# Side-chain swaps in a nanobody against the Alcanivorax head-closure protein

Target, the head-closure protein from Alcanivorax (possibly one domain of it): MSAFYDRQAATAQRLLAQFGQPVTVSRVTGGTEDPLTGELTGQTPESYTPNGVLLNYSVKEAGDSRAAGNEIRTSDRKLLLAPFDVDPVVTDSVTVDGSEWTIIRIKTLRPAGQTLLHEIQVRK

Starting nanobody, the binder (numbered sequentially along the chain): QVQLVESGGGLVQTGGSLRLSCAASGRTDSILVVGWFRQAPGKEREFVSSIYWLVGDTFYANSVKGRFTISRDNAKNTVYLQMNSLKAEDTAVYYCAASEGFIIDPAPPDKYDYWGQGTQVTVSS

Structure prediction before any mutation:
Amino acid sequence: MSAFYDRQAATAQRLLAQFGQPVTVSRVTGGTEDPLTGELTGQTPESYTPNGVLLNYSVKEAGDSRAAGNEIRTSDRKLLLAPFDVDPVVTDSVTVDGSEWTIIRIKTLRPAGQTLLHEIQVRK
Amino acid sequence: QVQLVESGGGLVQTGGSLRLSCAASGRTDSILVVGWFRQAPGKEREFVSSIYWLVGDTFYANSVKGRFTISRDNAKNTVYLQMNSLKAEDTAVYYCAASEGFIIDPAPPDKYDYWGQGTQVTVSS
Repeated sequence: MSAFYDRQAATAQRLLAQFGQPVTVSRVTGGTEDPLTGELTGQTPESYTPNGVLLNYSVKEAGDSRAAGNEIRTSDRKLLLAPFDVDPVVTDSVTVDGSEWTIIRIKTLRPAGQTLLHEIQVRK
Repeated sequence: QVQLVESGGGLVQTGGSLRLSCAASGRTDSILVVGWFRQAPGKEREFVSSIYWLVGDTFYANSVKGRFTISRDNAKNTVYLQMNSLKAEDTAVYYCAASEGFIIDPAPPDKYDYWGQGTQVTVSS
């Protein structure tokens, strides 16, 4: 990894360490679908607890997102999430401050293969 | 909603110093990074320096490293650019910029959300 991105990674880590809080990322994987009924059985629950910072979107970001075709609603929040063992996916659920959020969009900052953080649009 | 106002530009001799100020006002609670860009006549706007609002980490373009220092005053919501050992090639309009997203600096100007009007810095021989 180049020394250039090491400083950016340290900045991300410091932000998340000083201003972050525990975030639970939950998913289920696997399972077998009954071809007759559609029931899904044998799913494995997975949970991860990276630190995250929950922020508001500005009026400017909401306006720019509509022009770009990616709508940000007033109830949405921006979650800056520390790297953890797997990449988040849009089907994960997020719990922070006792509230469960749905992931709408994920932007992963990964210059030169090093994940600095995930910037996630979340919605209740 | 976020307004940025630069000041401190002017005319200075080679080897001299100037300090630029960028006062931020409005809804600054979502700002993650504040930076300085510059644009010389006939050239594209280029990254100079940035500082992360909350943690204070700083980044510099190679051409100014060791000569320029970016800093902030939390009480005043103001970012400063101390420019020392100025050279003729530092002549440009200097712009303050801010972003609500995490930026990998040096970055192109389109990564920054808010912009000031600019202040002229002229370095003469």

All structures and binding effects described here were computed, and none was measured.

## Trial 1: F59V

Swapping F59 for valine in the binder's CDR2 made predicted affinity fall sharply against the starting design, the initial reference. The phenyl ring had packed against R7 and Q8 on a target helix, and the variant yielded no reliable pose. Valine was probably too short to cover that surface.

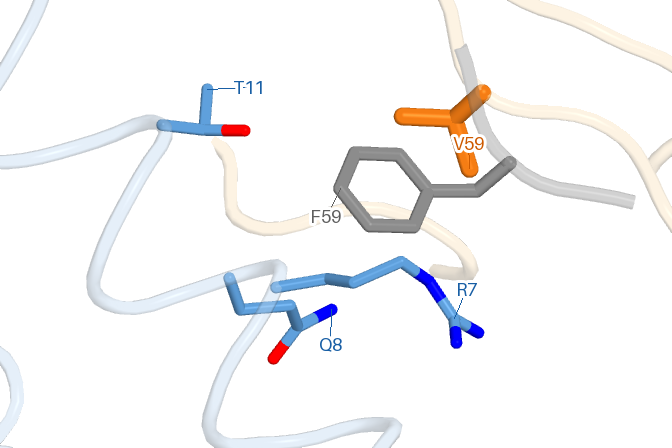
F59V near target R7, Q8 and T11, with the old side chain gray, the new one orange and target residues blue, as in all close-ups. Only one of the repeated predictions is pictured each time, with dashes for its possible hydrogen bonds; the text goes by what most predictions agree on, which may be fewer bonds.

## Trial 2: D57K

With D57K in CDR2, computed binding went far down. The aspartate had formed a salt bridge with target R14, besides hydrogen-bonding to and resting on target T11. The variant could not be placed with confidence, plausibly because lysine removed the arginine's negative partner and put a like charge in its place.

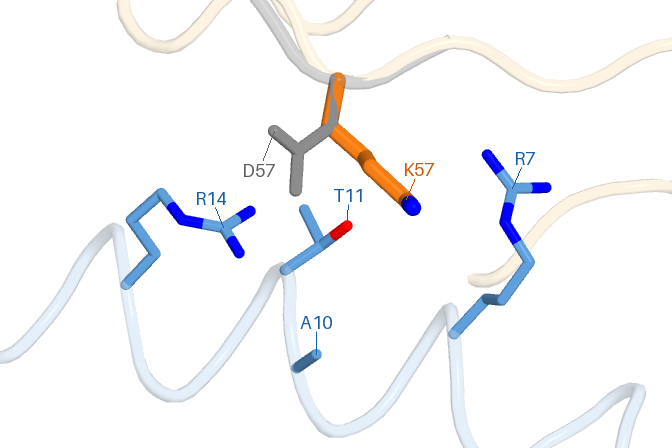
D57K laid onto the earlier design's pose, with target R7, A10, T11 and R14.

## Trial 3: Y52M

Predicted affinity fell steeply with the CDR2 swap Y52M. The tyrosine had lain against target T11, and the methionine variant had no dependable pose. That modest contact did not explain so large a loss.

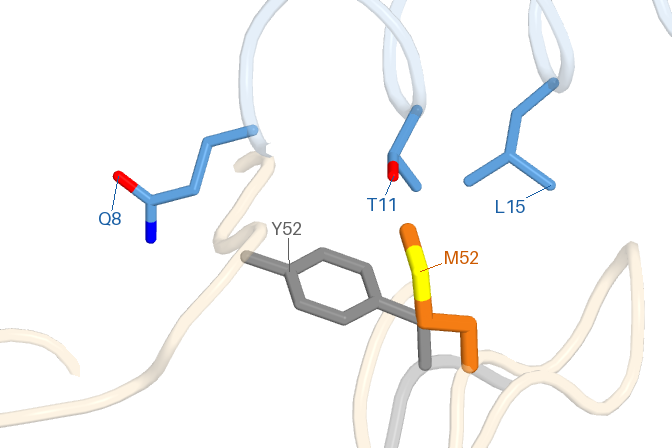
Y52M beside target Q8, T11 and L15.

## Trial 4: D57N

D57N, in CDR2, sent computed binding far down and left the pose unresolved. Asparagine is close to aspartate in size and can hydrogen-bond, but cannot form a salt bridge. Together with D57K, this suggested that the negative charge facing target R14 was what mattered.

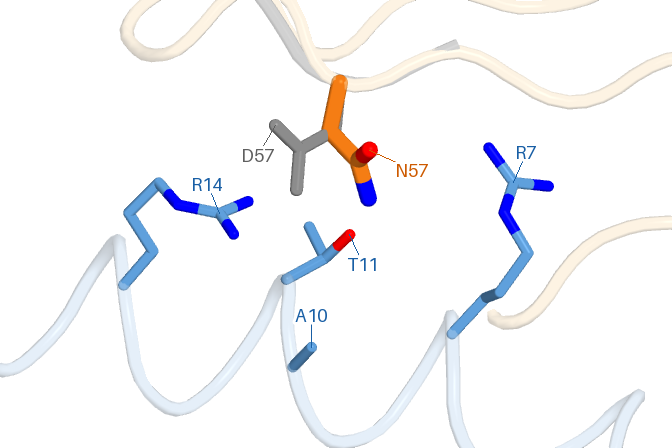
D57N laid onto the earlier design's pose, with target R7, A10, T11 and R14.

## Trial 5: G101S

Predicted affinity rose with G101S in CDR3, and this variant became the reference. Glycine and serine alike only grazed target K78 and E119, so the contacts did not account for the gain. Serine restricts the backbone more than glycine and may have steadied the loop.

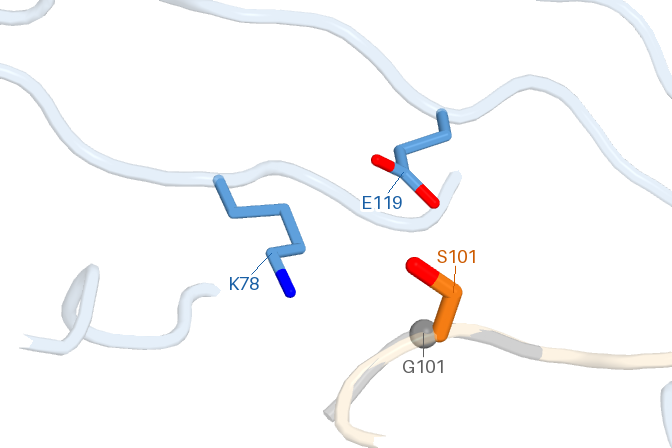
G101S near target K78 and E119.

## Trial 6: E100D

The CDR3 swap E100D left computed binding about level, and the reference stood. Both acids hydrogen-bonded to target S58 and, through their backbone, to target K78. Both also lay against target E61, so shortening the side chain did not remove the pairing of like charges.

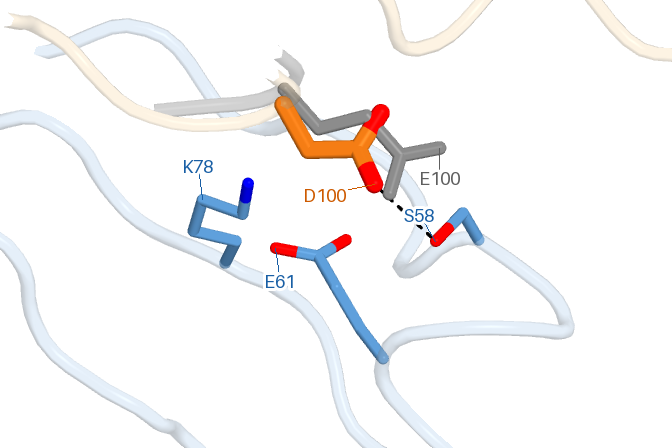
E100D with target S58, E61 and K78.

## Trial 7: E100F

When E100 in CDR3 became phenylalanine, predicted affinity rose, giving a new reference. The hydrogen bond to target S58 was lost, but so was the like charge beside target E61. The ring packed on target Y57 and S58, and the backbone bond to target K78 remained.

Elsewhere, binder S30 gained a hydrogen bond to target N56, binder S101 gained one to target E61, and binder L32 met target L55, while binder Y114 left target K60. Ring packing, relief of repulsion and these shifts may all have contributed.

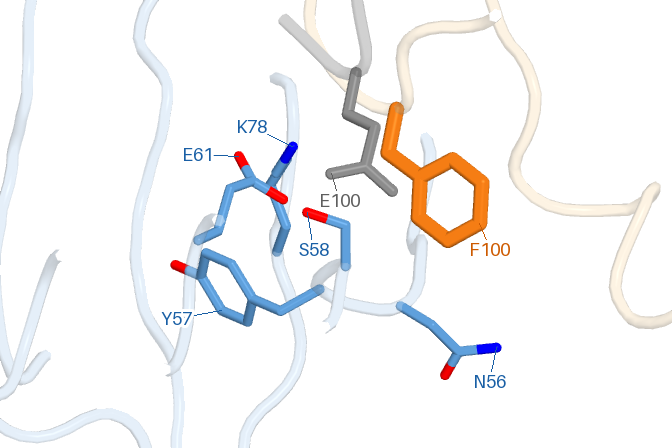
E100F with target N56, Y57, S58, E61 and K78.

## Trial 8: Y52R

Computed binding went up with Y52R in CDR2, and the swap was carried forward. Arginine kept the tyrosine's packing on target T11 and added a hydrogen bond to target Q8, although a backbone hydrogen bond between binder T58 and target R7 disappeared. A long side chain with a polar tip seemed to suit this part of the helix, which might also explain why methionine had fared poorly.

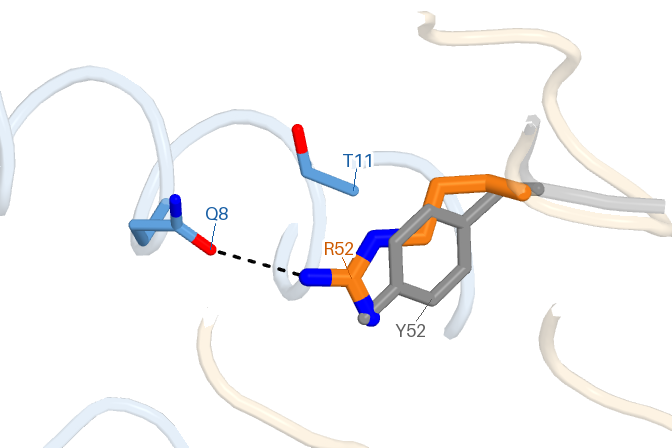
Y52R beside target Q8 and T11.

## Trial 9: F100Q

F100Q in CDR3 brought a large fall in predicted affinity. Glutamine hydrogen-bonded to the backbone of target S58, but the packing on target Y57 and S58 and the backbone bond to target K78 were gone. Binder Y114 also lost a hydrogen bond to the backbone of target V59. Since glutamine is neutral, phenylalanine's advantage probably went beyond the absence of a charge.

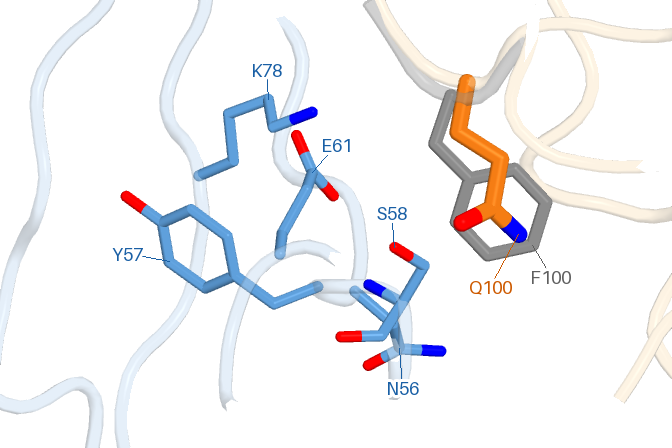
F100Q with target N56, Y57, S58, E61 and K78.

## Trial 10: S101I

Computed binding went down heavily with S101I in CDR3. In the reference, the serine by now hydrogen-bonded to target E61 and K78; with isoleucine, no trustworthy pose emerged. Isoleucine lacks a hydroxyl, but so did the original glycine, so its branched, nonpolar bulk among charged residues was a likely part of the cost.

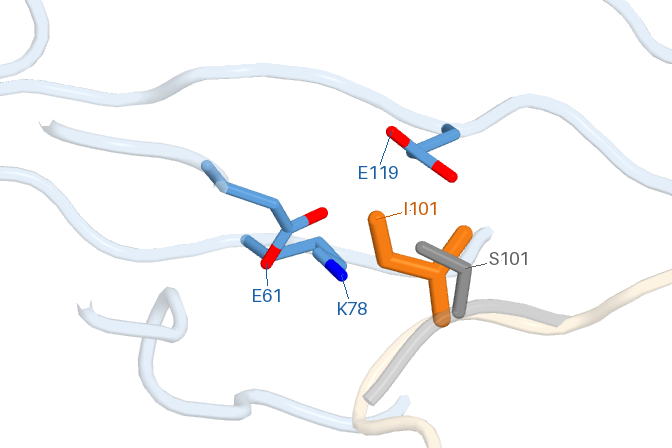
S101I laid onto the earlier design's pose, with target E61, K78 and E119.

## Trial 11: S30N and V55L

S30N in CDR1 and V55L in CDR2 together made predicted affinity fall a long way. Like serine, the asparagine packed on target N56 and bonded to its backbone, but it lost the hydrogen bond to that residue's side chain while gaining contact with target L55. The leucine covered target R14, L15 and F19 as valine had, yet nearby binder D57 lost its hydrogen bond to target T11. Either enlargement could have disturbed the fit, and their effects could not be separated.

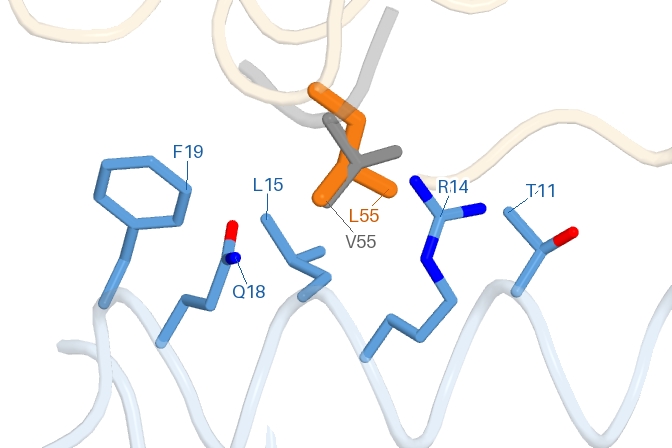
V55L with target T11, R14, L15, Q18 and F19.

## Trial 12: R27Q and I104L

Predicted affinity rose with R27Q in CDR1 and I104L in CDR3, and both entered the reference. Glutamine rested on target N56 as arginine had. Leucine kept isoleucine's packing on target F4 and Q8 but exchanged target L109 for P111, and binder D105 gained a backbone hydrogen bond to target R7. CDR3 may have settled better against the helix, though neither swap could be credited alone.

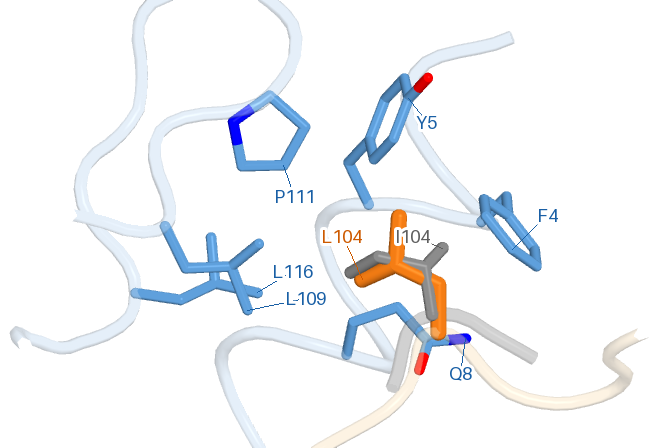
I104L among target F4, Y5, Q8, L109, P111 and L116.

## Trial 13: D29Y

D29Y in CDR1 made no appreciable difference to computed binding and was not kept. The aspartate had only brushed target L55, whereas tyrosine packed on and hydrogen-bonded to target N56. Binder S30 lost a hydrogen bond to that same asparagine, so gain and loss may have cancelled.

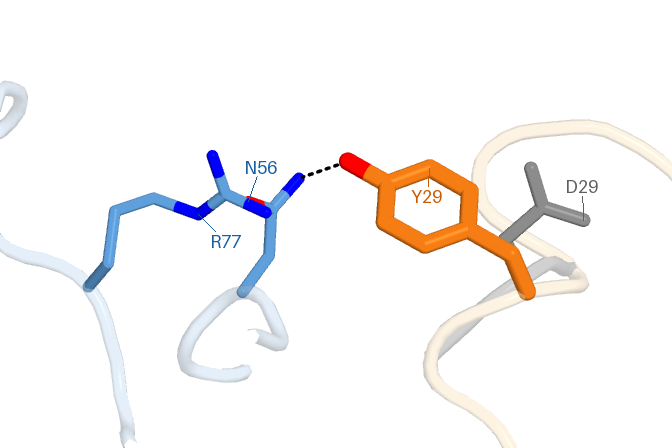
D29Y near target N56 and R77.

## Trial 14: V55A and D57L

Pairing V55A with D57L in CDR2 drove predicted affinity far down, and no convincing pose was found. The valine had packed on target R14, L15 and F19, with a backbone hydrogen bond to R14, and alanine offered less surface. Leucine could replace neither the aspartate's salt bridge to target R14 nor its hydrogen bond to target T11. Given the earlier swaps of binder D57, losing the acid may have sufficed, leaving the cost of alanine unknown.

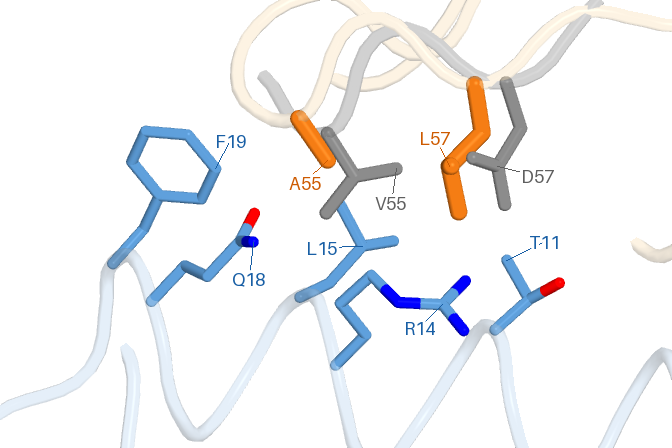
V55A and D57L with target T11, R14, L15, Q18 and F19.

## Trial 15: F102S and D105S

Computed binding went sharply down with F102S and D105S in CDR3, and the pose became uncertain. The phenylalanine had filled a largely nonpolar site formed by T11, A12 and L15 on the target's helix and L109 and L117 on its strands. The aspartate had made backbone hydrogen bonds with target R7 and Q8, which serine could in principle retain. Loss of the ring was therefore the likelier cause, although it was not tested alone.

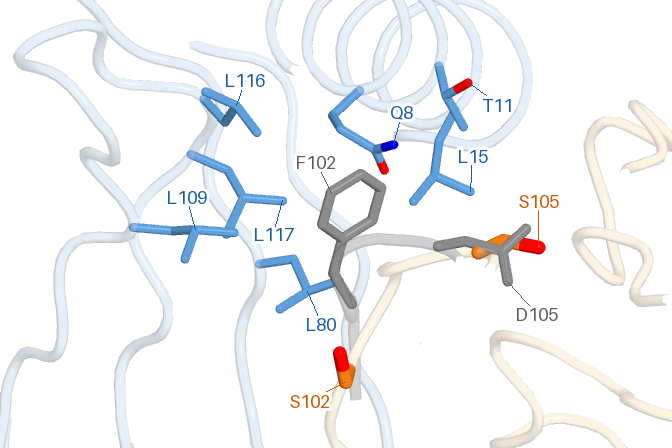
F102S and D105S laid onto the earlier design's pose, with target Q8, T11, L15, L80, L109, L116 and L117.

## Trial 16: F59Y

Predicted affinity held roughly steady with F59Y in CDR2, and the reference kept phenylalanine. Either ring packed on target R7, and the added hydroxyl found no target partner. Set beside F59V, this pointed to the ring as the useful feature.

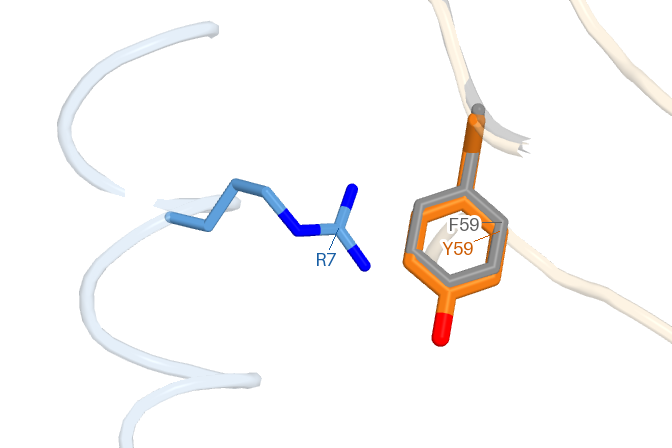
F59Y against target R7.

## Trial 17: F100E

F100E, which restored the starting residue in CDR3, made computed binding go far down. It removed the ring from target Y57 and S58 and presumably returned an acid to the vicinity of target E61. The variant had no credible pose, although earlier designs with glutamate here had one. The contacts did not explain this difference, but the intervening swaps may have made the interface more dependent on the ring.

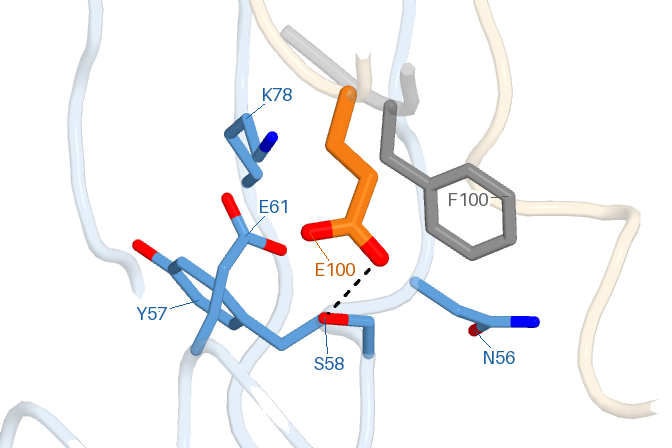
F100E with target N56, Y57, S58, E61 and K78.

## The final design

The best design overall was the reference from trial 12, carrying R27Q, Y52R, E100F, G101S and I104L. Its predicted affinity was far above that of the starting nanobody, and its interface was modelled with confidence.

Final sequence: QVQLVESGGGLVQTGGSLRLSCAASGQTDSILVVGWFRQAPGKEREFVSSIRWLVGDTFYANSVKGRFTISRDNAKNTVYLQMNSLKAEDTAVYYCAASFSFILDPAPPDKYDYWGQGTQVTVSS

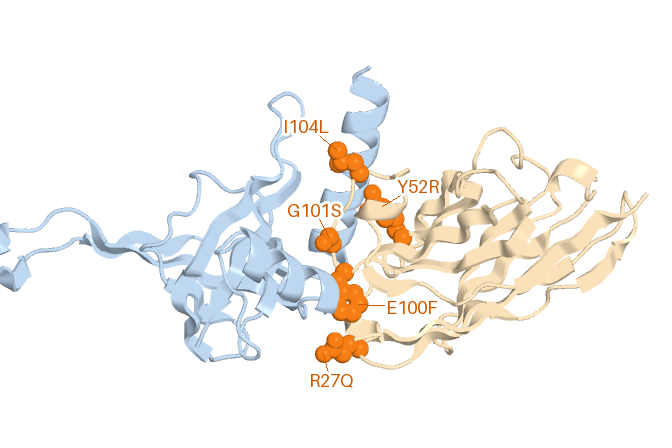
The whole final complex, with the target pale blue, the binder pale orange and side chains that differ from the start as orange spheres.

## What the predictions favored for this target

Along the target helix bearing R7 to R14, the predictions favored an acid at binder position 57 facing target R14, an aromatic ring at 59 over target R7, and arginine at 52 reaching target Q8. Nonpolar binder residues covered the adjoining surface: L54 and V55 on target L15 and F19, F102 between helix and strands, and L104 by target F4 and P111. Support for these came from the modelled contacts and, except for L54, from paired swaps.

Around target N56 to E61 and K78, the predictions favored phenylalanine at binder position 100 and a small polar serine at 101. Binder S30 supplied hydrogen bonds to target N56.

The choices to avoid, on predicted affinity, were a neutral or positive residue at binder position 57, valine at 59, methionine at 52, an acid or glutamine at 100, and isoleucine at 101. The pairs S30N with V55L, V55A with D57L, and F102S with D105S were also strongly disfavored. Adding a hydroxyl at 59, or a hydrogen bond from 29 at a neighbor's expense, brought no computed benefit.